Client: The target is a MafI family immunity protein from Xanthomonadaceae.

Its sequence is: MSRELSFIDKCIRGQELPDGIDGAVQAWHDDASIEMELSEYIGLTEEEYSAWLLDSSVILSVITARTNGQTFDEYIKGAMALPLAARGQGLSENSPVVKWLRRTGRIK

The starting minibinder is: SKKEIKKKLKEALEKLKNESFIKELQEVTKIIYENIDELDIELLKEIKELVEKIKKGLSKERKKAADIIIELIEVLIEEKQQ

Backbone model:
């Protein structure tokens, strides 16, 4: 069965920009016939969705991870092992999403 | 000041009742992150109670989002107790 591309899938293919996510959320809200959860509609796992709610920049990390063939957790764990000067934006030890990931056992 | 931070968080949390709740949740988290050094355990407990009060009036999907904020606050409280 052919399925329609999620917002995340479109971003990976270059058909959408990550900053278009507000429009995707609005489309989900505006169409009462959509029976799936918002996370499924956007294309996020429940863990990615929870992280995204805590920090909007998570969407970029999810796209990067999938483009690399990694899970979100694998990507974040690898990024946190780098020296601070080599890390991507937003991945500090003080970040709410990093603190939450550690509490839930996703990274060390 | 802590009083100003609490007021900003209360105002952001009250907006969770509207159709655009994702942006309001992310704003709450942003305010917490920007002020994390000034958020002592007492203030975090006050904010947690406020989130729980507001959660009662939310739709099912918005209740799930409020629970994520509560979990974040609990993480922060535990971290500051160390």
């Amino acid at each position: 069965m052919s399925r329609e591309l999620s917002f995340i899938d479109k971003c990976i293919r270059g058909q959408e920009l990550p900053d278009g996510i507000d429009g995707a959320v609005q489309a989900w809200h505006d169409d009462a016939s959509i029976e799936m959860e918002l996370s499924e509609y956007i294309g996020l796992t429940e863990e990615e969705y929870s992280a995204w709610l805590l920090d909007s920049s998570v969407i970029l990390s999810v796209i990067t991870a999938r483009t690399n063939g990694q899970t979100f957790d694998e990507y974040i764990k690898g990024a946190m092992a780098l020296p601070l000067a080599a890390r991507g934006q937003g991945l500090s030890e003080n970040s709410p999403v990093v603190k939450w990931l550690r509490r839930t056992g996703r990274i060390k | 000041s802590k009083k100003e931070i609490k007021k900003k968080l209360k105002e952001a949390l009250e907006k969770l009742k509207n159709e655009s709740f994702i942006k309001e949740l992310q704003e709450v988290t942003k305010i917490i992150y920007e002020n994390i050094d000034e958020l002592d355990i007492e203030l975090l407990k006050e904010i947690k109670e406020l989130v729980e009060k507001i959660k009662k009036g939310l739709s099912k999907e918005r209740k799930k989002a409020a629970d994520i904020i509560i979990e974040l606050i609990e993480v922060l409280i535990e971290e500051k107790q160390q």

Consultant: All structures and outcomes here come from computation, not from experimental measurement.

Client: In the first trial, what does the binder replacement E19P do to binding?

Consultant: It strengthens predicted binding. In a binder loop, E19 makes a backbone hydrogen bond to target H29, whereas proline only grazes that residue. The contacts don't explain the gain, though proline may stiffen the loop. This variant becomes the parent, the running best on which the next trial builds.

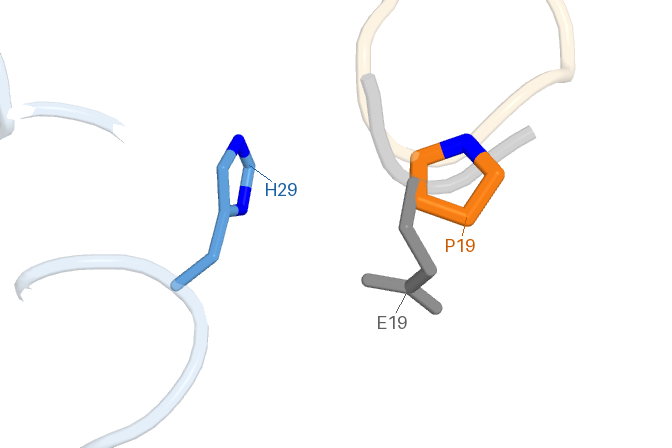
E19P beside target H29, with the old side chain gray, the new one orange and the target blue. Here and below, any dashes link polar atoms that lie close in one sampled model; the text follows the consensus of the predictions, so the two can differ.

Client: Good or bad for binding: P19A, T29E and I68L together?

Consultant: Very bad, by prediction, so the parent stays. Binder T29 in helix 2 hydrogen-bonds to the backbone of target L54, and binder I68 in helix 4 rests against target S50 and L54. The variant cannot be placed reliably, so its contacts are unknown and no single replacement takes the blame.

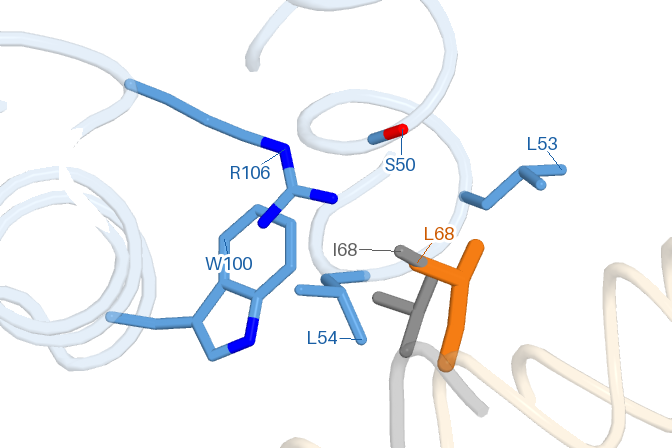
I68L among target S50, L53, L54 and W100.

Client: Does the I22V variant improve binding to the target?

Consultant: Yes, a predicted improvement, and it is kept. In helix 2, I22 touches target L38, W52 and L53. Valine, a carbon shorter, retains W52 and L53. Elsewhere, binder T29 reaches target P96, while binder K23 stops leaning on target D22. Perhaps the smaller side chain lets the helix settle better.

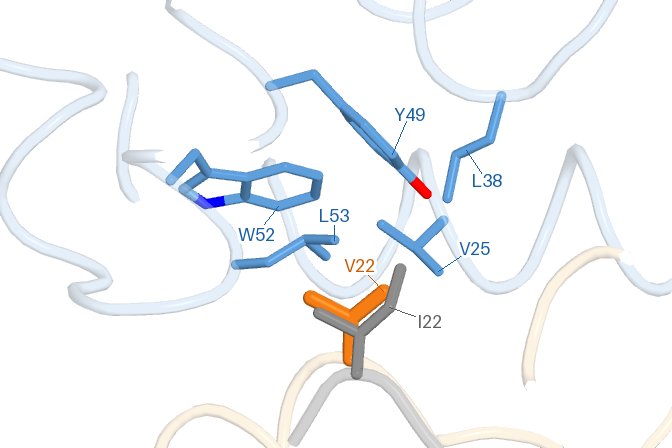
I22V near target L38, W52 and L53.

Client: What do V22L and Q26F do to binding?

Consultant: They greatly weaken predicted binding and are dropped. The parent's V22 sits against target W52 and L53, and its Q26 hydrogen-bonds to the W52 backbone. No dependable bound arrangement emerges for the variant. Phenylalanine's side chain cannot make that bond, and the added bulk may crowd the site.

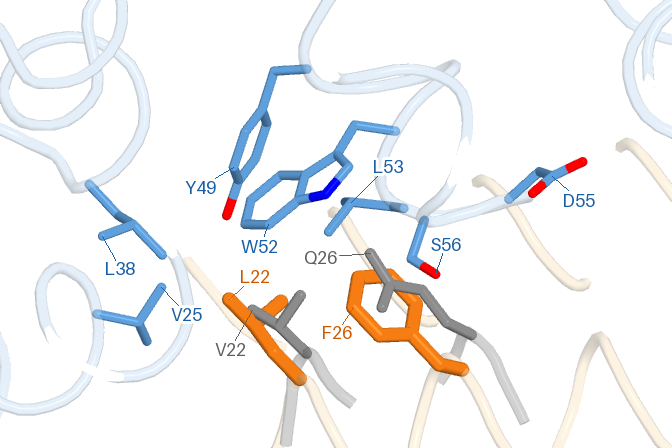
V22L and Q26F around target W52, L53 and S56.

Client: Good or bad: V28A with Y33E?

Consultant: Good, as modelled, and both join the parent. Both lie in helix 2, where position 28 has no lasting target contact before or after. Y33 hydrogen-bonds to target S92 and lies along N94, S95 and P96, while glutamate keeps only P96. That shrinking footprint doesn't explain the gain.

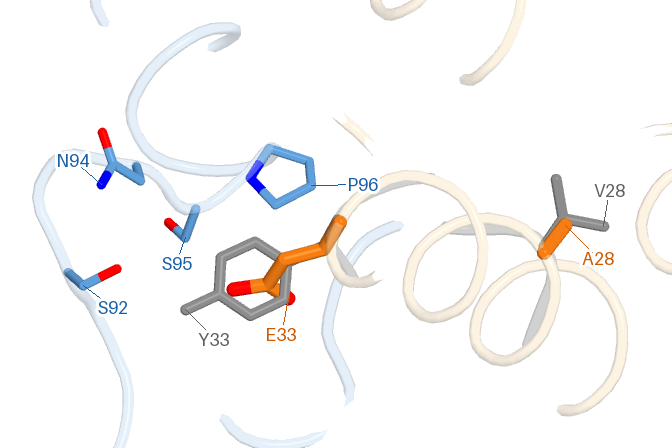
V28A and Y33E, with target S92, N94, S95 and P96.

Client: Is the variant with E33Q, I68Y and E71F an improvement?

Consultant: No, a large predicted regression, so the parent stands. Its E33 touches target P96, its I68 meets target S50 and L54, and its E71 hydrogen-bonds to target W100. The variant has no trustworthy placement. Aromatic rings on neighbouring turns of helix 4 may be too bulky, but that is inference.

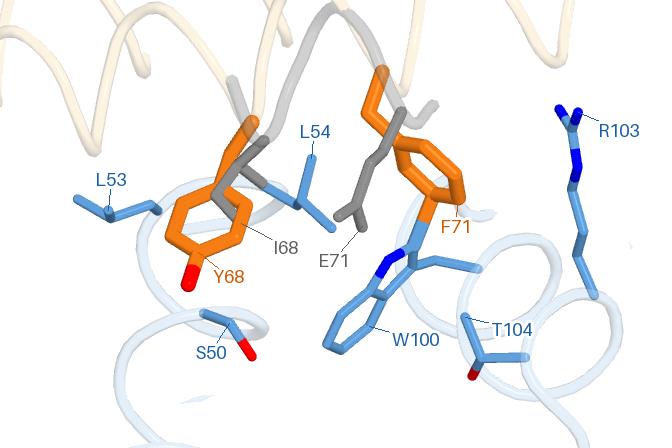
I68Y and E71F near target S50, L54 and W100.

Client: What does V75Y do to binding?

Consultant: Nothing notable; predicted binding holds steady, and valine stays. Either side chain lies against target K99 and R103, whose long stems offer nonpolar surface. The ring seems tolerated on helix 4, although binder L72 loses its contact with target L54, and binder E79 its packing against target K99.

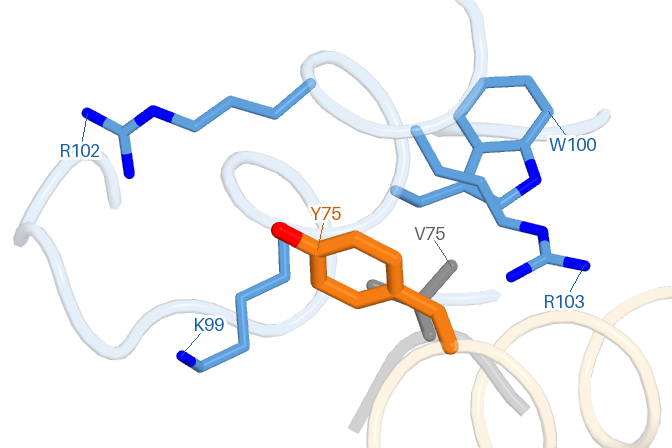
V75Y beside target K99 and R103.

Client: Good or bad for binding: V22W plus E71Q?

Consultant: Bad, the predictions say, and neither is kept. Tryptophan retains target W52 but exchanges target L53 for V25. Glutamine preserves the hydrogen bond to target W100 without glutamate's packing. Binder F21 and E61 also lose target L38 and W28, respectively, so the large ring may be displacing its neighbours.

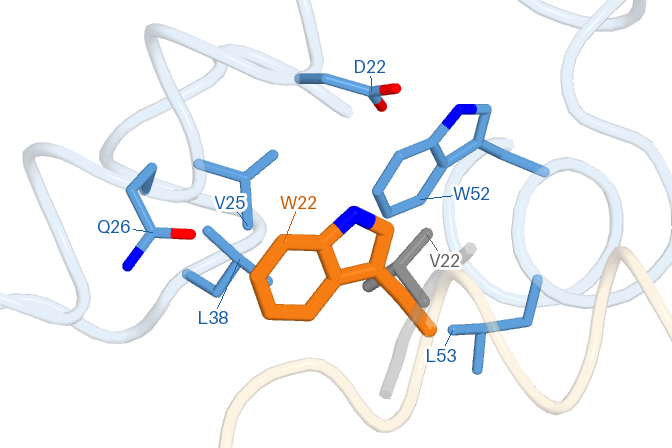
V22W among target V25, L38, W52 and L53.

Client: Does A65R with L72M represent an improvement?

Consultant: No, a computed regression, leaving the parent unchanged. In helix 4, A65 only brushes target L53, while arginine presses against it and hydrogen-bonds to target Y49. Methionine keeps leucine's contacts with target L54 and P96 and adds W100. However, binder E61 loses its own bond to Y49 and its contact with target W28, and binder F21 leaves target L38. The new contacts may cost more than they bring.

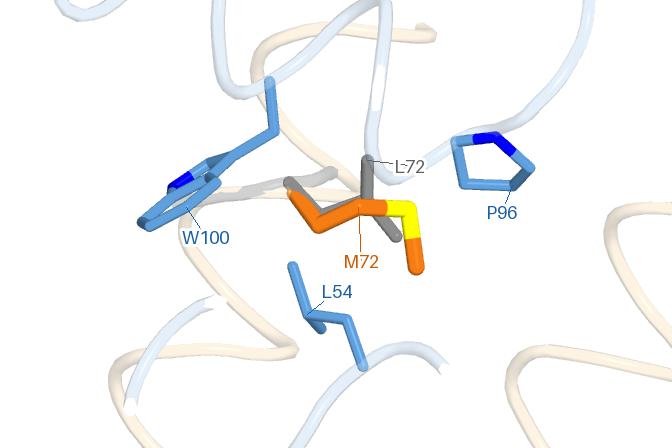
L72M with target L54, P96 and W100.

Client: What do P19L and V22M do to binding?

Consultant: They weaken it sharply in the predictions and are discarded. The parent's P19 now rests on target H29, and its V22 on target W52 and L53. The variant's position is too uncertain to read contacts from. A looser loop or a longer side chain at 22 could be responsible.

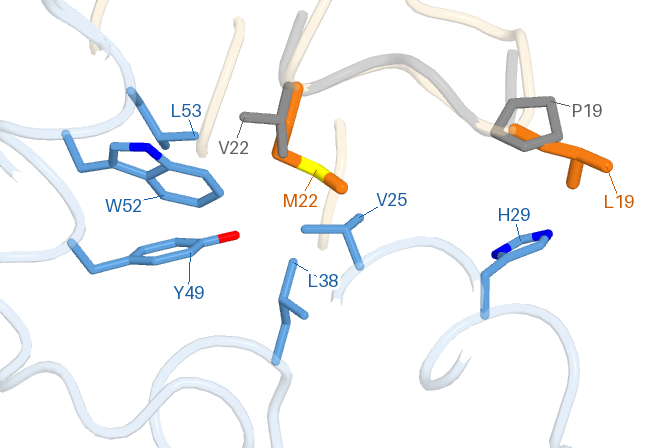
P19L and V22M near target H29, W52 and L53.

Client: Good or bad: T29A with V75I?

Consultant: Good for predicted binding, and both carry forward. Alanine still touches target L54 but gives up threonine's bond to that residue's backbone and its contact with target P96. Isoleucine, like valine, meets target K99 and R103. Binder I68 gains target W100, while binder E71 loses its bond there and binder L72 leaves target L54. The fit may be closer, but neither replacement can be credited alone.

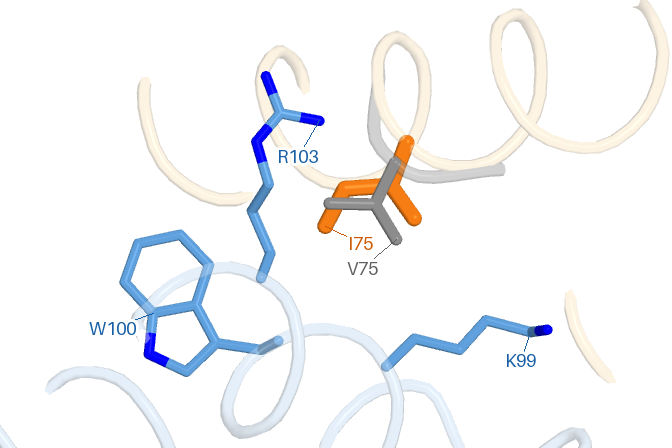
V75I beside target K99, W100 and R103.

Client: Does F21S with A29H improve binding?

Consultant: No, it is a large predicted regression, and both are rejected. In helix 2, F21 lies against target L38, whereas serine merely skims target V25. Histidine keeps alanine's contact with target L54 and hydrogen-bonds to the L53 and L54 backbone. Despite other polar gains, binder P19 leaves target H29, and binder K64 loses its salt bridge to target E37. The new bonds apparently cannot offset the disruption.

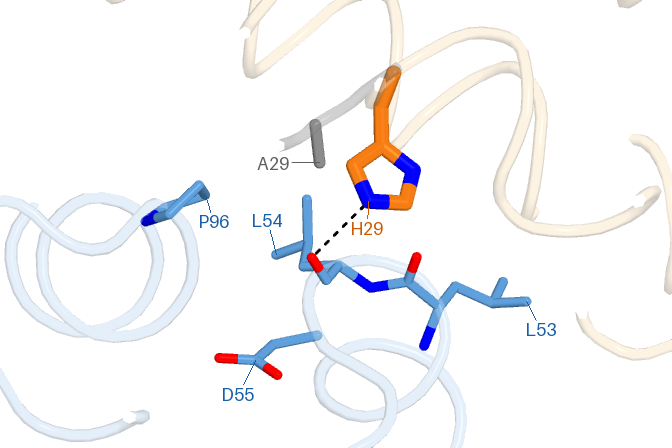
A29H near target L53, L54 and P96.

Client: What do Q26R and A29V do to binding?

Consultant: They weaken modelled binding, so the parent remains. Arginine keeps glutamine's bond to the target W52 backbone and also bonds to the L53 backbone. Valine touches target P96 where alanine touches L54. Although polar contacts appear on helix 4, binder K23 loses its salt bridge to target D22 and binder F21 leaves target L38, suggesting that extra bulk shifts helix 2.

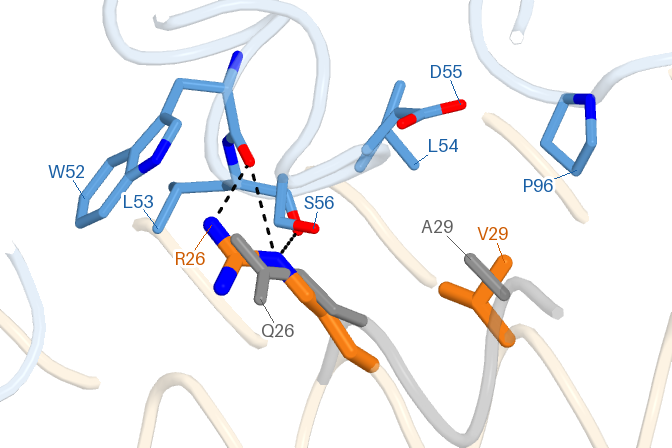
Q26R and A29V with target W52, L53, L54 and P96.

Client: Good or bad for binding: I68V?

Consultant: Neither good nor bad, by prediction, and isoleucine stays. Both side chains meet target S50 and L54, with valine touching target L53 instead of W100. Either branched hydrophobic residue seems to suit this largely nonpolar patch.

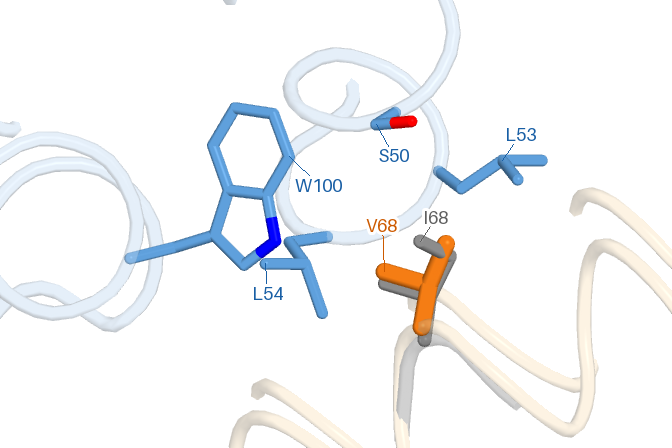
I68V among target S50, L53, L54 and W100.

Client: Is the E79N variant an improvement?

Consultant: No, a predicted regression, so glutamate is retained. Near the end of helix 4, E79 lies against target K99 and forms a salt bridge with it. Shorter, neutral asparagine hardly reaches that lysine, and binder I75 loses contact with it too. Charge and reach probably both matter.

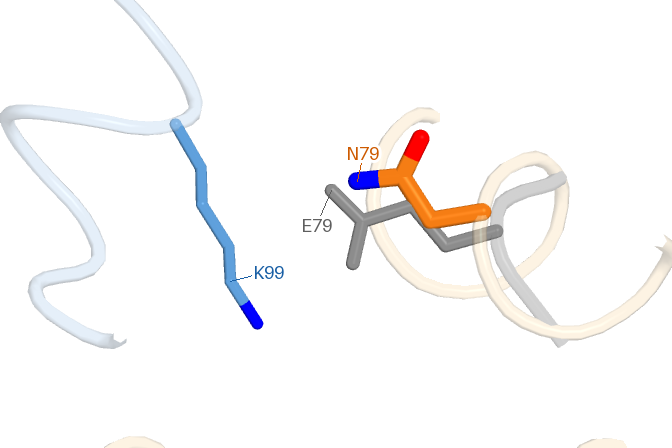
E79N beside target K99.

Client: What do K17S, N18G and L25I do to binding?

Consultant: They strengthen predicted binding, and all enter the parent. Binder loop positions 17 and 18 have no persistent target contact in either form, and position 25 in helix 2 touches target L53 as leucine or isoleucine. Binder K60 gains a salt bridge to target E37, and binder E71 regains its bond to target W100. The benefit may be indirect, through loop shape or helix seating.

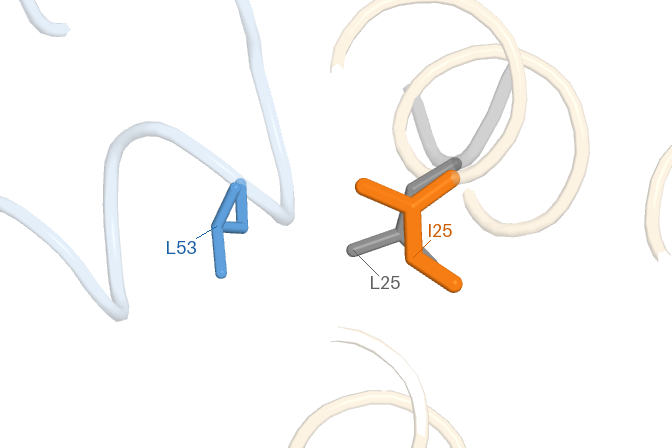
L25I next to target L53.

Client: Good or bad: E71L?

Consultant: Neither, as computed, and the parent keeps glutamate. Leucine exchanges the hydrogen bond to target W100 for nonpolar contact with target W100 and R103, apparently an even trade.

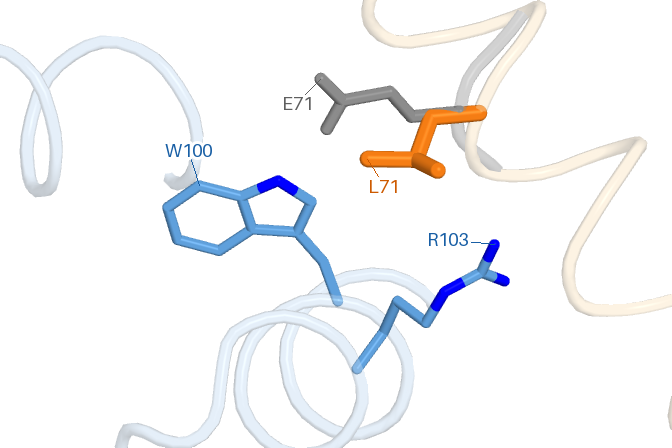
E71L with target W100 and R103.

Client: Which design is best overall?

Consultant: The one carrying K17S, N18G, E19P, I22V, L25I, V28A, T29A, Y33E and V75I, which is predicted to bind far better than the start.

Its sequence is: SKKEIKKKLKEALEKLSGPSFVKEIQEAAKIIEENIDELDIELLKEIKELVEKIKKGLSKERKKAADIIIELIEILIEEKQQ

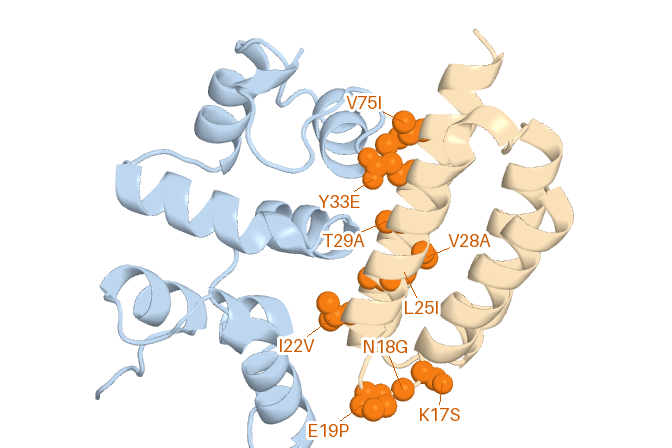
The whole final complex, with the target pale blue, the binder pale orange and side chains that differ from the start as orange spheres.

Client: What does this target want from a binder?

Consultant: The predictions favor compact hydrophobic side chains against target W52, L53 and L54: binder V22, I25, A29 and isoleucine or valine at 68. Around them, binder P19 meets target H29, F21 covers target L38, Q26 bonds to the target W52 backbone, and L72 touches target P96.

Complementary charges flank this core in the model. Binder K23, K60 and K64 pair with acidic target residues. Binder E74 and E78 pair with target R103, and binder E79 with target K99, while I75 lies against both basic side chains. Binder position 71 accepts glutamate or leucine, and 75 has room for tyrosine.

Only E19P and I22V are isolated as gains. The predictions argue against a short, neutral residue at 79 and, less certainly because those replacements come in combinations, against enlarging 22, 26 or 29 or removing the ring at 21. They also caution against adding contacts at the expense of existing ones.